Changes to an antibody Fv against a Lactobacillus DNA-packaging protein

The target is a DNA-packaging protein from Lactobacillus, or possibly one domain of it: MSIDDLKTKVDDVALRRAQDFFKLPPGVDESIVKMDILAARRKIMGEVGEDLDSFYDDNPIFQAAVLLDAYTHYNNRDKDSTAMIFEHPAYKNDINALKDDYRVMLELYGPDVGNDDG

The starting Fv, numbered sequentially along each chain, is: VH: EVKLVESGGGLVKPGGSLKLSCAASGFSINSGLTSWVRQTPEKRLEWVVSINPAGRTYYLDSVKGRFTVSRDNARNILYLQMTSLRSEDTAMYFCARRDLFKGPSPEESDVWGAGTSVTVSS VL: DVLMTQTPLSLPVSLGDQASISCRSSQTLVLSSGLSSLDWFLQKPGQSPKLLIYKVSKRFSGVPDRFSGSGSGTDFTLKISRVEAEDLGVYYCFQQILLPLTFGGGTKLEIK

A model of the two together, with the target as the first chain:
């Protein structure tokens, strides 16, 4: 799955996983959930990196981070309260693990961006 | 057609030097991780050295200080300068290219040459 | 350094048999985020190694579906469901996540 596909498409498997995680009945808020998934993917890939196609494929840490971020946005959309936005510690650890591995793989296999010291 | 062609192998005495060349066709030599991998007479495969797209190099410890990898992007050639050769350096030397995450097609994801033979003998 | 141990060293088979080759790494090949990558190569006599399986279980282009890879962590397996004459040669596992990059010692698949 390309980086572009991850930014633009939510398949039925990803949607059902998110609905289960959000504890939603089938069919409830599908377009909103898809939008939150896509936004979470773009945010996380923007923080980690977008130069290695297939880096995120079959990665349970990426999937978990996406669910946590998407759920935060879903849960806070219509809140009329002063509740503090709570950053989940597992999300922070997930992002750091992805960044660490991305740097290792980018070092060996990343594209030549043509950045001369000139 | 994508391919790699090695040359420059031969017979050399211990302490001698050789320079191997690897000419790439059908893709840019700096578009992935390119490596020299050797196969001993016992058929063991051993990674020797790599150069990444940005030009950073990585060496097997036993060849550090003796071998130097370099690349001419304009001529599309990978080189291996070998010095202070030892009998344990006797092997078939392969040039290989691998793109673990990104490449223009499957056949460009993993490319090996046919190898060039190096024999270090008294 | 990551030591890659293959078993068996030699695997005599009859055509049509199943074959199973094991590769064990001395360190986990699963990184912090769960990224794992292990390759299988076949080298036929007089040829360079050819990629069969990458990322543990993915078949390279043109590789028949009788080849399958599996495993995680430190234990990996290549299976051939029905051995054909063209499958003879030496099989190598290879890791390219941790420096130095390392190959297994090889498994020779031979008839009889």
């Amino acid at each position: 799955m390309s980086i572009d596909d991850l930014k633009t498409k939510v398949d039925d498997v990803a949607l059902r996983r998110a609905q289960d995680f959000f504890k939603l009945p089938p069919g409830v808020d599908e377009s909103i959930v898809k939008m939150d998934i896509l936004a979470a993917r773009r945010k996380i890939m923007g923080e980690v990196g977008e130069d290695l196609d297939s880096f995120y494929d079959d990665n349970p840490i990426f999937q978990a981070a996406v669910l946590l971020d998407a759920y935060t946005h879903y849960n806070n959309r219509d809140k009329d309260s002063t509740a503090m936005i709570f950053e989940h510690p597992a999300y922070k650890n997930d992002i750091n693990a992805l960044k660490d591995d991305y740097r290792v793989m980018l070092e060996l296999y990343g594209p030549d961006v043509g950045n001369d010291d000139g | 057609e994508v391919k790699l062609v090695e040359s420059g192998g031969g017979l050399v005495k211990p302490g001698g030097s050789l320079k191997l060349s690897c000419a790439a066709s059908g893709f840019s030599i700096n578009s992935g991780l390119t490596s020299w991998v050797r196969q001993t007479p016992e058929k063991r495969l051993e990674w020797v050295v790599s150069i990444n797209p940005a030009g950073r190099t990585y060496y097997l410890d036993s060849v550090k200080g003796r071998f130097t990898v370099s690349r001419d992007n304009a001529r599309n050639i990978l080189y291996l300068q070998m010095t202070s050769l030892r009998s344990e350096d006797t092997a078939m030397y392969f040039c290989a290219r691998r793109d673990l995450f990104k490449g223009p097609s499957p056949e460009e994801s993993d490319v090996w040459g046919a190898g060039t033979s190096v024999t270090v003998s008294s | 350094d990551v030591l890659m141990t293959q078993t068996p060293l030699s695997l005599p088979v009859s055509l049509g048999d199943q074959a199973s080759i094991s590769c064990r790494s001395s360190q986990t090949l699963v990184l912090s985020s769960g990224l794992s990558s292990l390759d299988w190569f076949l080298q036929k006599p007089g040829q360079s190694p050819k990629l069969l399986i990458y990322k543990v279980s993915k078949r390279f282009s043109g590789v028949p579906d009788r080849f399958s890879g599996s495993g995680s962590g430190t234990d990996f397996t290549l299976k051939i469901s029905r051995v054909e004459a063209e499958d003879l040669g030496v099989y190598y596992c290879f890791q390219q996540i941790l420096l130095p990059l390392t190959f297994g010692g090889g498994t020779k698949l031979e008839i009889k």

Every structure here is a computed model of binder and target, and every outcome is a prediction drawn from those models, not a measurement.

The first round makes heavy-chain p.Pro53Tyr/light-chain p.Ile97Arg, and it ranks far worse than the starting design, which remains the parent. In the parent, Pro53 in CDR-H2 rests on target Asp112, and Ile97 in CDR-L3 lies against target Met105. The variant cannot be placed reliably on the target. Losing proline's restraint on the loop could be responsible, as could putting a charge beside a methionine, but the pair does not separate the two.

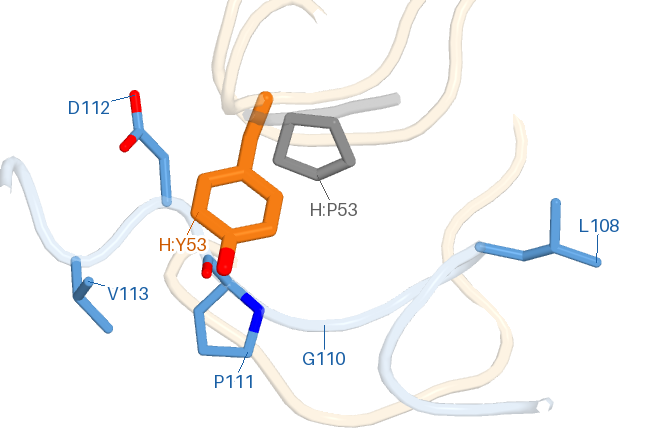
Heavy-chain p.Pro53Tyr, overlaid on the parent's pose near target Pro111 and Asp112, with the old side chain gray, the new one orange and target residues blue. Here and below, any dashes link polar atoms that lie close in one sampled model; a bond that most other predictions lack is treated as absent in the text.

Light-chain p.Ser32Ile, in CDR-L1, is disfavored by the calculation. Ser32 touches target Ala97 and hydrogen bonds through its backbone to target Asp101. The isoleucine model is too uncertain to show new contacts, though a branched hydrocarbon is plausibly a poor neighbor for that carboxylate.

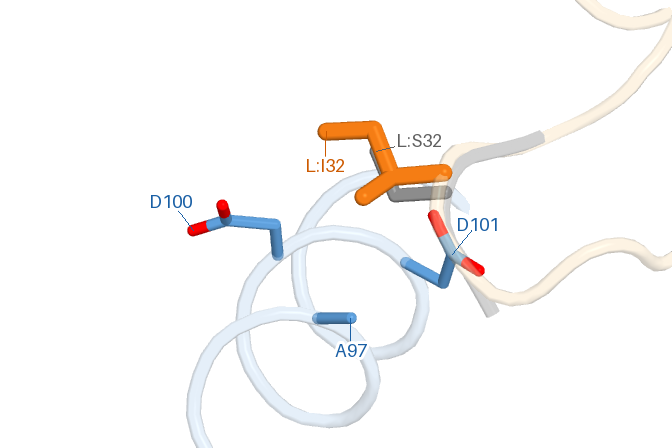
Light-chain p.Ser32Ile beside target Ala97, Asp100 and Asp101.

The next round, heavy-chain p.Leu100Phe/light-chain p.Ser33Tyr, is expected to reduce affinity. Leu100 in CDR-H3 leans on target Tyr109. Ser33 in CDR-L1 fits among target Ile61, Ala97 and Leu98, hydrogen bonding to Asn59 and, by both side chain and backbone, to Asp101. No dependable pose emerges with the two rings. I suspect the serine's niche is too tight for tyrosine, but the phenylalanine may contribute.

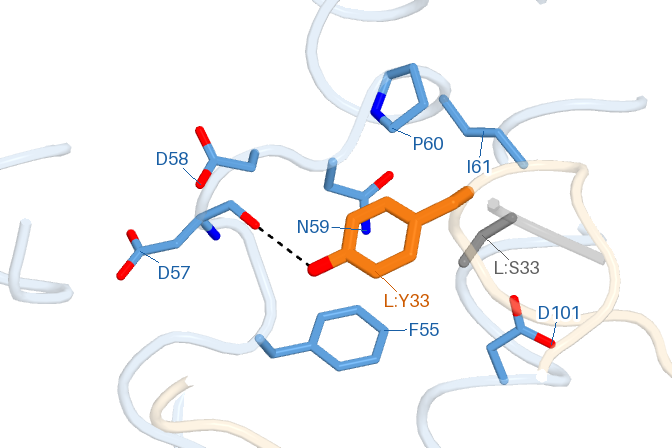
Light-chain p.Ser33Tyr with target Asn59, Pro60, Ile61 and Asp101.

With heavy-chain p.Leu33Tyr/light-chain p.Ser33Asn, the design ranks much worse. The leucine, in CDR-H1, makes a hydrophobic contact with target Leu108 and Tyr109, which a longer, hydroxyl-tipped ring may not reproduce. Asparagine keeps the serine's polarity but is larger and places its hydrogen bonding atoms differently. The docking is unresolved, so either change could be the cause.

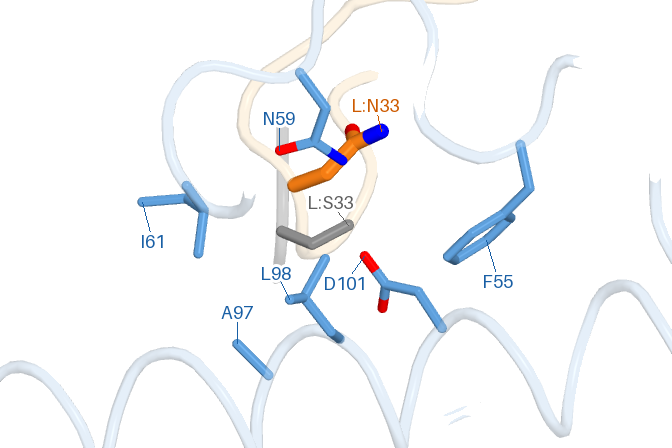
Light-chain p.Ser33Asn, superposed on the parent's pose, among target Asn59, Ile61, Leu98 and Asp101.

Light-chain p.Ser33Glu/p.Lys58Tyr is strongly disfavored. Glutamate would put a longer, negatively charged side chain where the serine hydroxyl meets target Asp101, inviting both crowding and repulsion. Lys58 in CDR-L2 only grazes target Asp58, although removing it takes a positive charge away from an acidic surface. These are inferences from the parent, since the variant has no trustworthy pose.

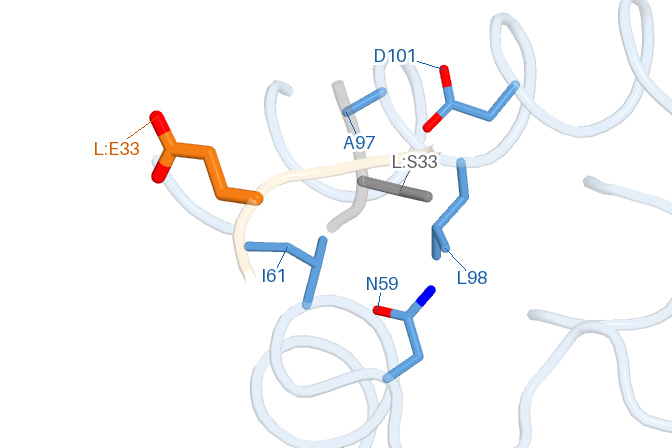
Light-chain p.Ser33Glu, set on the parent's pose, near target Asn59, Ala97 and Asp101.

Heavy-chain p.Thr57Arg ranks better and becomes the parent. Neither threonine nor arginine makes a persistent target contact from this CDR-H2 position. Elsewhere, light-chain Lys55 gains a hydrogen bond to target Ser54, while heavy-chain Tyr58 gives up a hydrogen bond and its packing with target Glu107. The contacts offer no clear explanation; the extra positive charge may simply suit an acidic target.

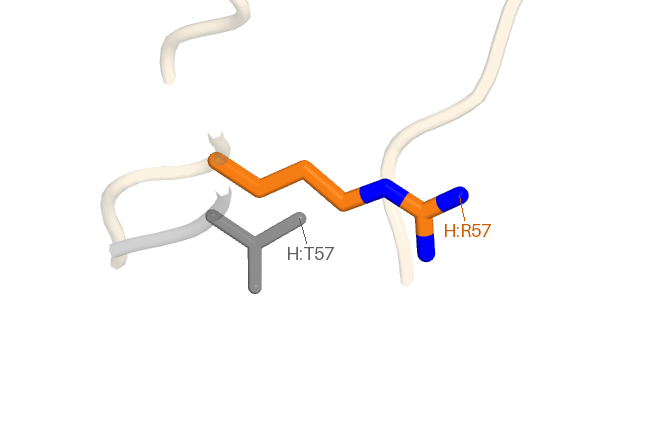
Heavy-chain p.Thr57Arg, with no target residue near enough to be drawn.

On this new parent, heavy-chain p.Arg56Asn/light-chain p.Ser33Tyr is expected to reduce affinity sharply. Arg56 in CDR-H2 lies along target Glu107 and forms a salt bridge with it, which the short, neutral asparagine cannot do. Tyrosine again displaces the serine that bonds to target Asp101. The variant settles into no convincing pose, and both losses may matter.

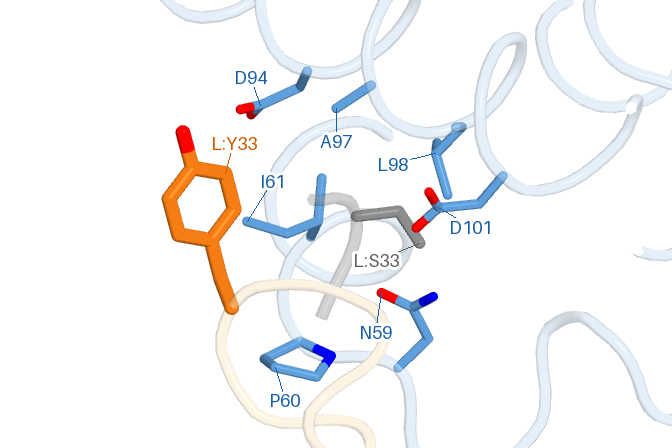
Light-chain p.Ser33Tyr, overlaid on the parent's pose, with target Ile61, Ala97, Leu98 and Asp101.

The calculation also strongly disfavors heavy-chain p.Phe101His/light-chain p.Ser33Tyr. Phe101 in CDR-H3 sits in a hydrophobic patch formed by target Leu52, Phe55, Met105 and Tyr109, where a polar imidazole is probably less at home. Once more the placement is uncertain. Every pair that replaces Ser33 has lost ground, which casts suspicion on that position without isolating it.

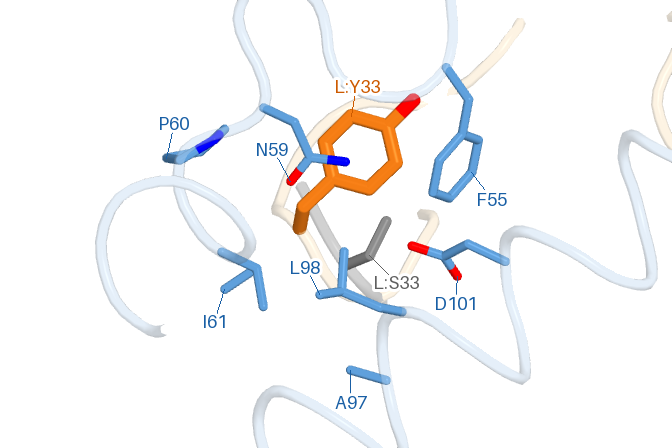
Light-chain p.Ser33Tyr near target Phe55, Asn59, Ile61 and Asp101.

Heavy-chain p.Asn52Leu, made alone, ranks far below the parent. Asn52 in CDR-H2 hydrogen bonds to the backbone of target Glu107. Leucine is about the same size but has no polar side-chain atoms, so although its model is unreliable, the missing bond is the natural suspect.

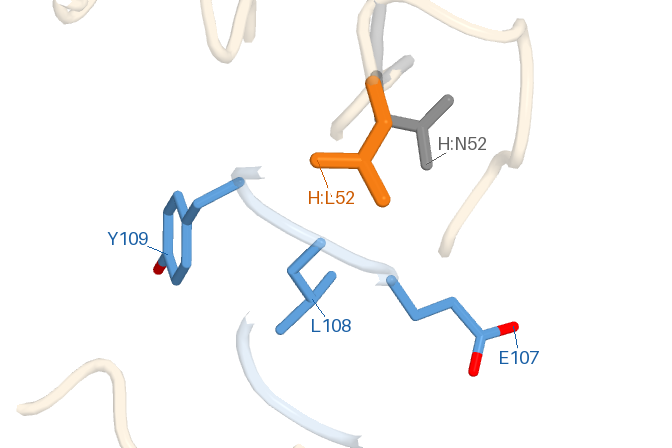
Heavy-chain p.Asn52Leu, superposed on the parent's pose, beside target Glu107, Leu108 and Tyr109.

For light-chain p.Ser32Asn, the prediction is a large drop in affinity. In this parent, Ser32 holds target Asp101 through both its hydroxyl and its backbone. An amide could in principle do similar work, yet no well-defined complex results, and the contacts do not tell us why.

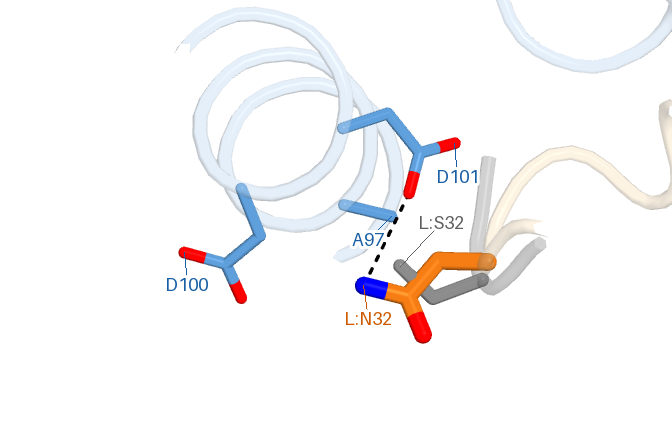
Light-chain p.Ser32Asn with target Ala97, Asp100 and Asp101.

Heavy-chain p.Tyr58His is favored and is carried forward. In CDR-H2, Tyr58 bonds to the backbone of target Glu107 and touches Leu108, whereas the histidine rests against Glu107. Its neighbors gain more: heavy-chain Asn52 adds a bond to the backbone of target Leu108 and a contact with Tyr109, and heavy-chain Ala54 pairs backbone to backbone with target Gly110. Light-chain Lys55 loses its bond to target Ser54. The smaller ring may let CDR-H2 settle closer to the end of the target helix.

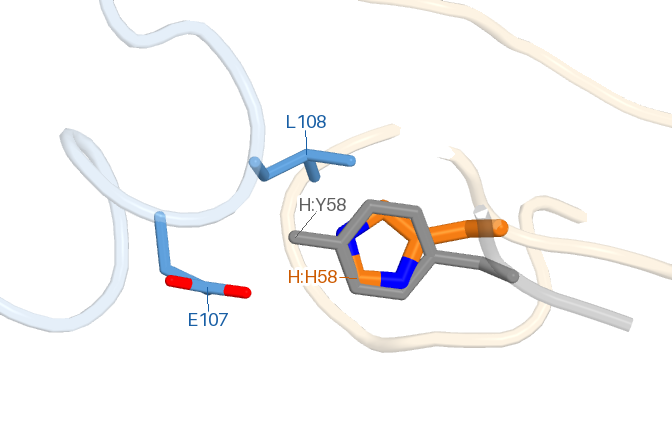
Heavy-chain p.Tyr58His next to target Glu107 and Leu108.

Heavy-chain p.Leu100Ala/p.Phe101Tyr ranks worse than that parent. Ala100 still touches target Tyr109. Tyr101 keeps the phenylalanine's contacts with target Leu52, Phe55, Met105 and Tyr109, and adds a contact with Ser54 and a backbone-to-backbone bond with Asp53. The contacts alone therefore do not explain the result. Alanine may bury too little surface, or the new hydroxyl may be costly in a hydrophobic patch.

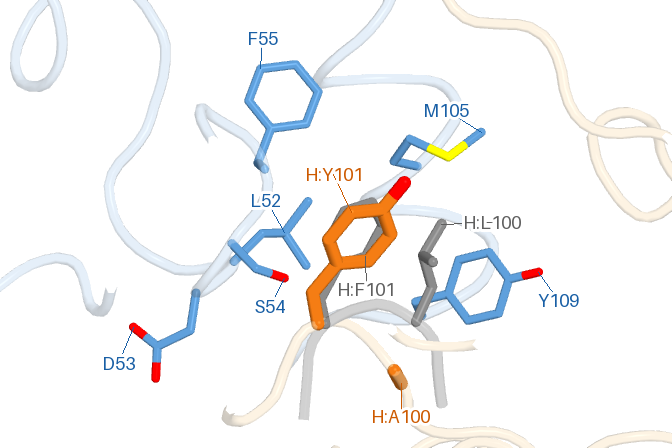
Heavy-chain p.Leu100Ala/p.Phe101Tyr with target Leu52, Asp53, Phe55, Met105 and Tyr109.

Heavy-chain p.Asn52Leu returns, now alongside His58, and is again heavily disfavored. Here the asparagine bonds to the backbone of both target Glu107 and Leu108 and touches Tyr109, while the leucine variant has no reliable placement. The same result on two parents supports the inference that this position needs a hydrogen bonding side chain.

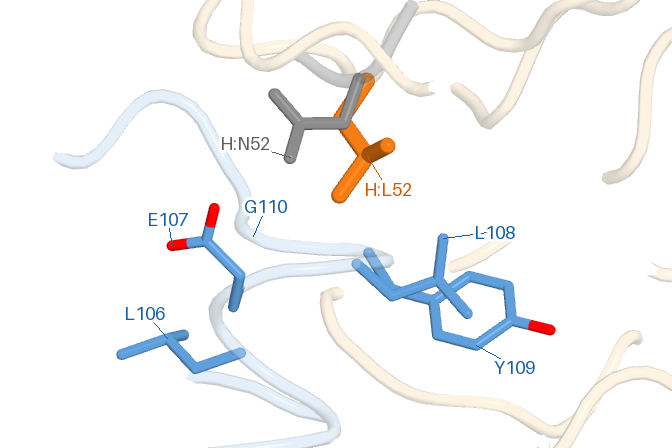
Heavy-chain p.Asn52Leu, set on the parent's pose, along target Leu106 to Gly110.

Light-chain p.Ser32Asn/p.Ile97Leu is expected to enhance affinity, and both changes join the parent. Asn32 keeps the serine's contact with target Ala97 and its backbone bond to Asp101, and adds packing on Asp101 and hydrogen bonds to that residue and the Ala97 backbone. Leu97 meets target Val104, where isoleucine met Met105.

The binder also shifts on the target. In the heavy chain, Leu33 gains contact with target Leu108, Asn52 trades the backbone of Glu107 for that of Gly110, and Arg56 picks up the Glu107 backbone, while Pro53 and Ala54 lose their contacts with Pro111 and Gly110, respectively. Since p.Ser32Asn alone ranked far worse earlier, the asparagine seems to depend on its surroundings. Light-chain Leu97, heavy-chain His58 or both may allow a pose that suits it.

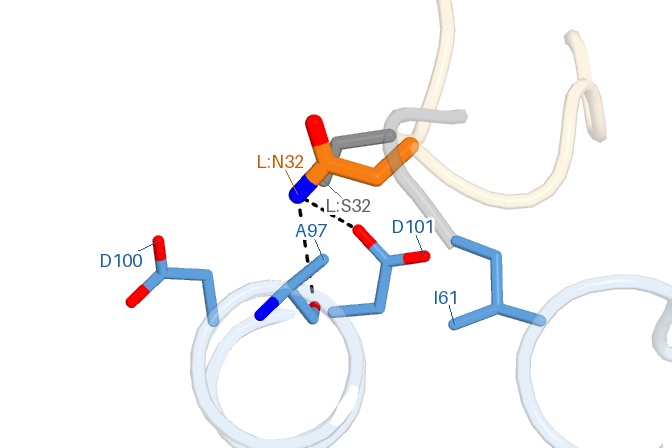
Light-chain p.Ser32Asn near target Ile61, Ala97, Asp100 and Asp101.

The calculation favors heavy-chain p.Phe101Leu/p.Lys102Ile, which becomes the parent. Phe101 had been touching target Ser54, Met105 and Tyr109, with Lys102 only brushing Asp57. Now Leu101 lies against Tyr109 and bonds to it through its own backbone, and Ile102 covers Leu52 and Met105. Heavy-chain His58 also picks up packing with target Glu107. Two aliphatic side chains appear to share the hydrophobic patch better than a ring and a lysine did, though neither can be credited alone.

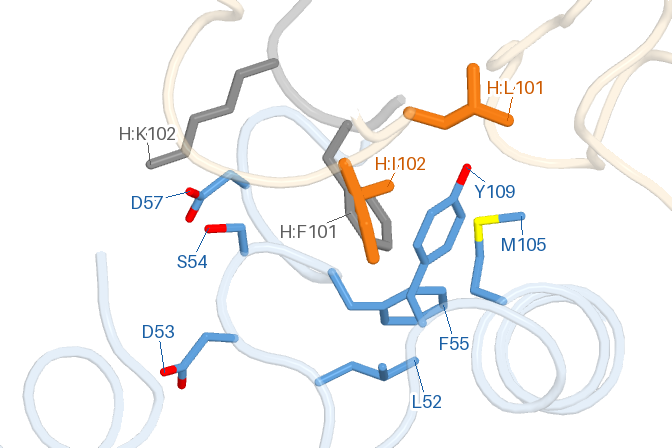
Heavy-chain p.Phe101Leu/p.Lys102Ile against target Leu52, Phe55, Met105 and Tyr109.

Heavy-chain p.Arg56His/p.Gly103Asn ranks worse, so the parent stands. Arg56 reaches the backbone of target Glu107 and Pro111 and lies against Glu107 and Gly110; the shorter histidine scarcely reaches Glu107. In CDR-H3, Gly103 skims target Ser54, and asparagine finds no lasting partner. Heavy-chain Asn52 exchanges its bonds to the target Leu108 and Gly110 backbone for one to Glu107, and heavy-chain His58 comes off Leu108. New contacts from heavy-chain Leu33 to target Tyr109 and Pro53 to Gly110 apparently do not compensate. Losing arginine's reach is a likely cause, but replacing the flexible glycine may also cost something.

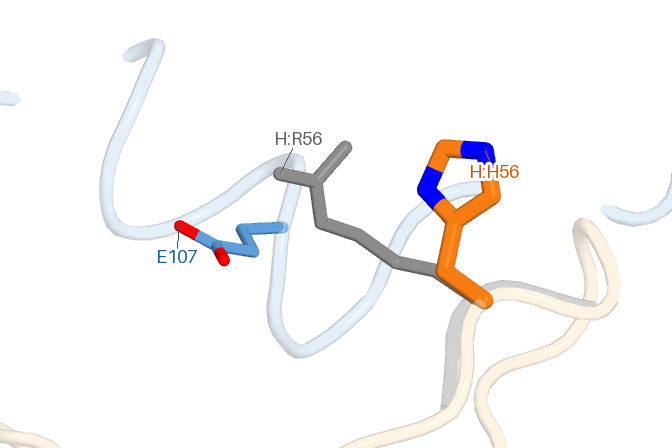
Heavy-chain p.Arg56His beside target Glu107, with the parent overlaid on the variant's pose.

The best design thus carries heavy-chain p.Thr57Arg/p.Tyr58His/p.Phe101Leu/p.Lys102Ile and light-chain p.Ser32Asn/p.Ile97Leu. It ranks far better than the start, and its interface is modeled with confidence. In this model, heavy-chain Arg57 also finds a partner, the backbone of target Gly118.

Its sequence is: VH: EVKLVESGGGLVKPGGSLKLSCAASGFSINSGLTSWVRQTPEKRLEWVVSINPAGRRHYLDSVKGRFTVSRDNARNILYLQMTSLRSEDTAMYFCARRDLLIGPSPEESDVWGAGTSVTVSS VL: DVLMTQTPLSLPVSLGDQASISCRSSQTLVLNSGLSSLDWFLQKPGQSPKLLIYKVSKRFSGVPDRFSGSGSGTDFTLKISRVEAEDLGVYYCFQQLLLPLTFGGGTKLEIK

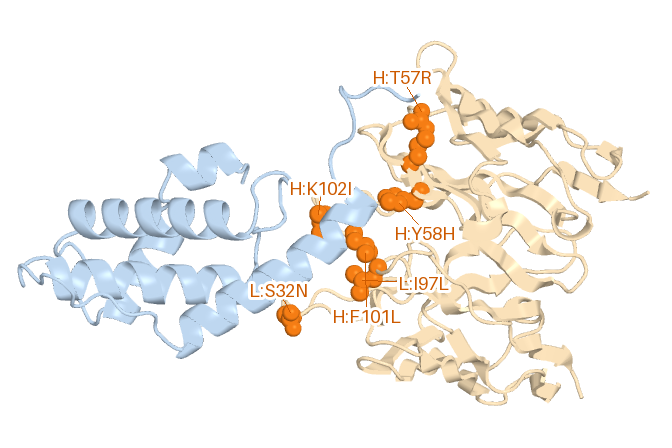
The whole final complex, with the target pale blue, the binder pale orange and the side chains that differ from the start as orange spheres.

Taken together, the predictions favor a binder that covers the target helix from Ala97 to Tyr109 and hydrogen bonds to the backbone where that helix ends. At target Ala97 and Asp101, they favor small, neutral, polar side chains: serine at light-chain 33, and serine or, in the right setting, asparagine at 32. Over target Leu52, Val104, Met105, Leu108 and Tyr109, they favor aliphatic cover, supplied by heavy-chain Leu33, Leu100, Leu101 and Ile102 and light-chain Leu31, Leu35, Leu97 and Leu101, with light-chain Gln96 bonding to Tyr109. Along target Glu107 to Pro111, they favor hydrogen bond donors, namely an amide at heavy-chain 52, a long arginine at 56 and a compact histidine at 58, with arginine at 57.

The clearest things to avoid are leucine at heavy-chain 52 and isoleucine at light-chain 32, each disfavored on its own. Enlarging light-chain Ser33, shortening heavy-chain Arg56 and putting a polar ring at heavy-chain 101 also look unfavorable, though that evidence comes only from paired changes.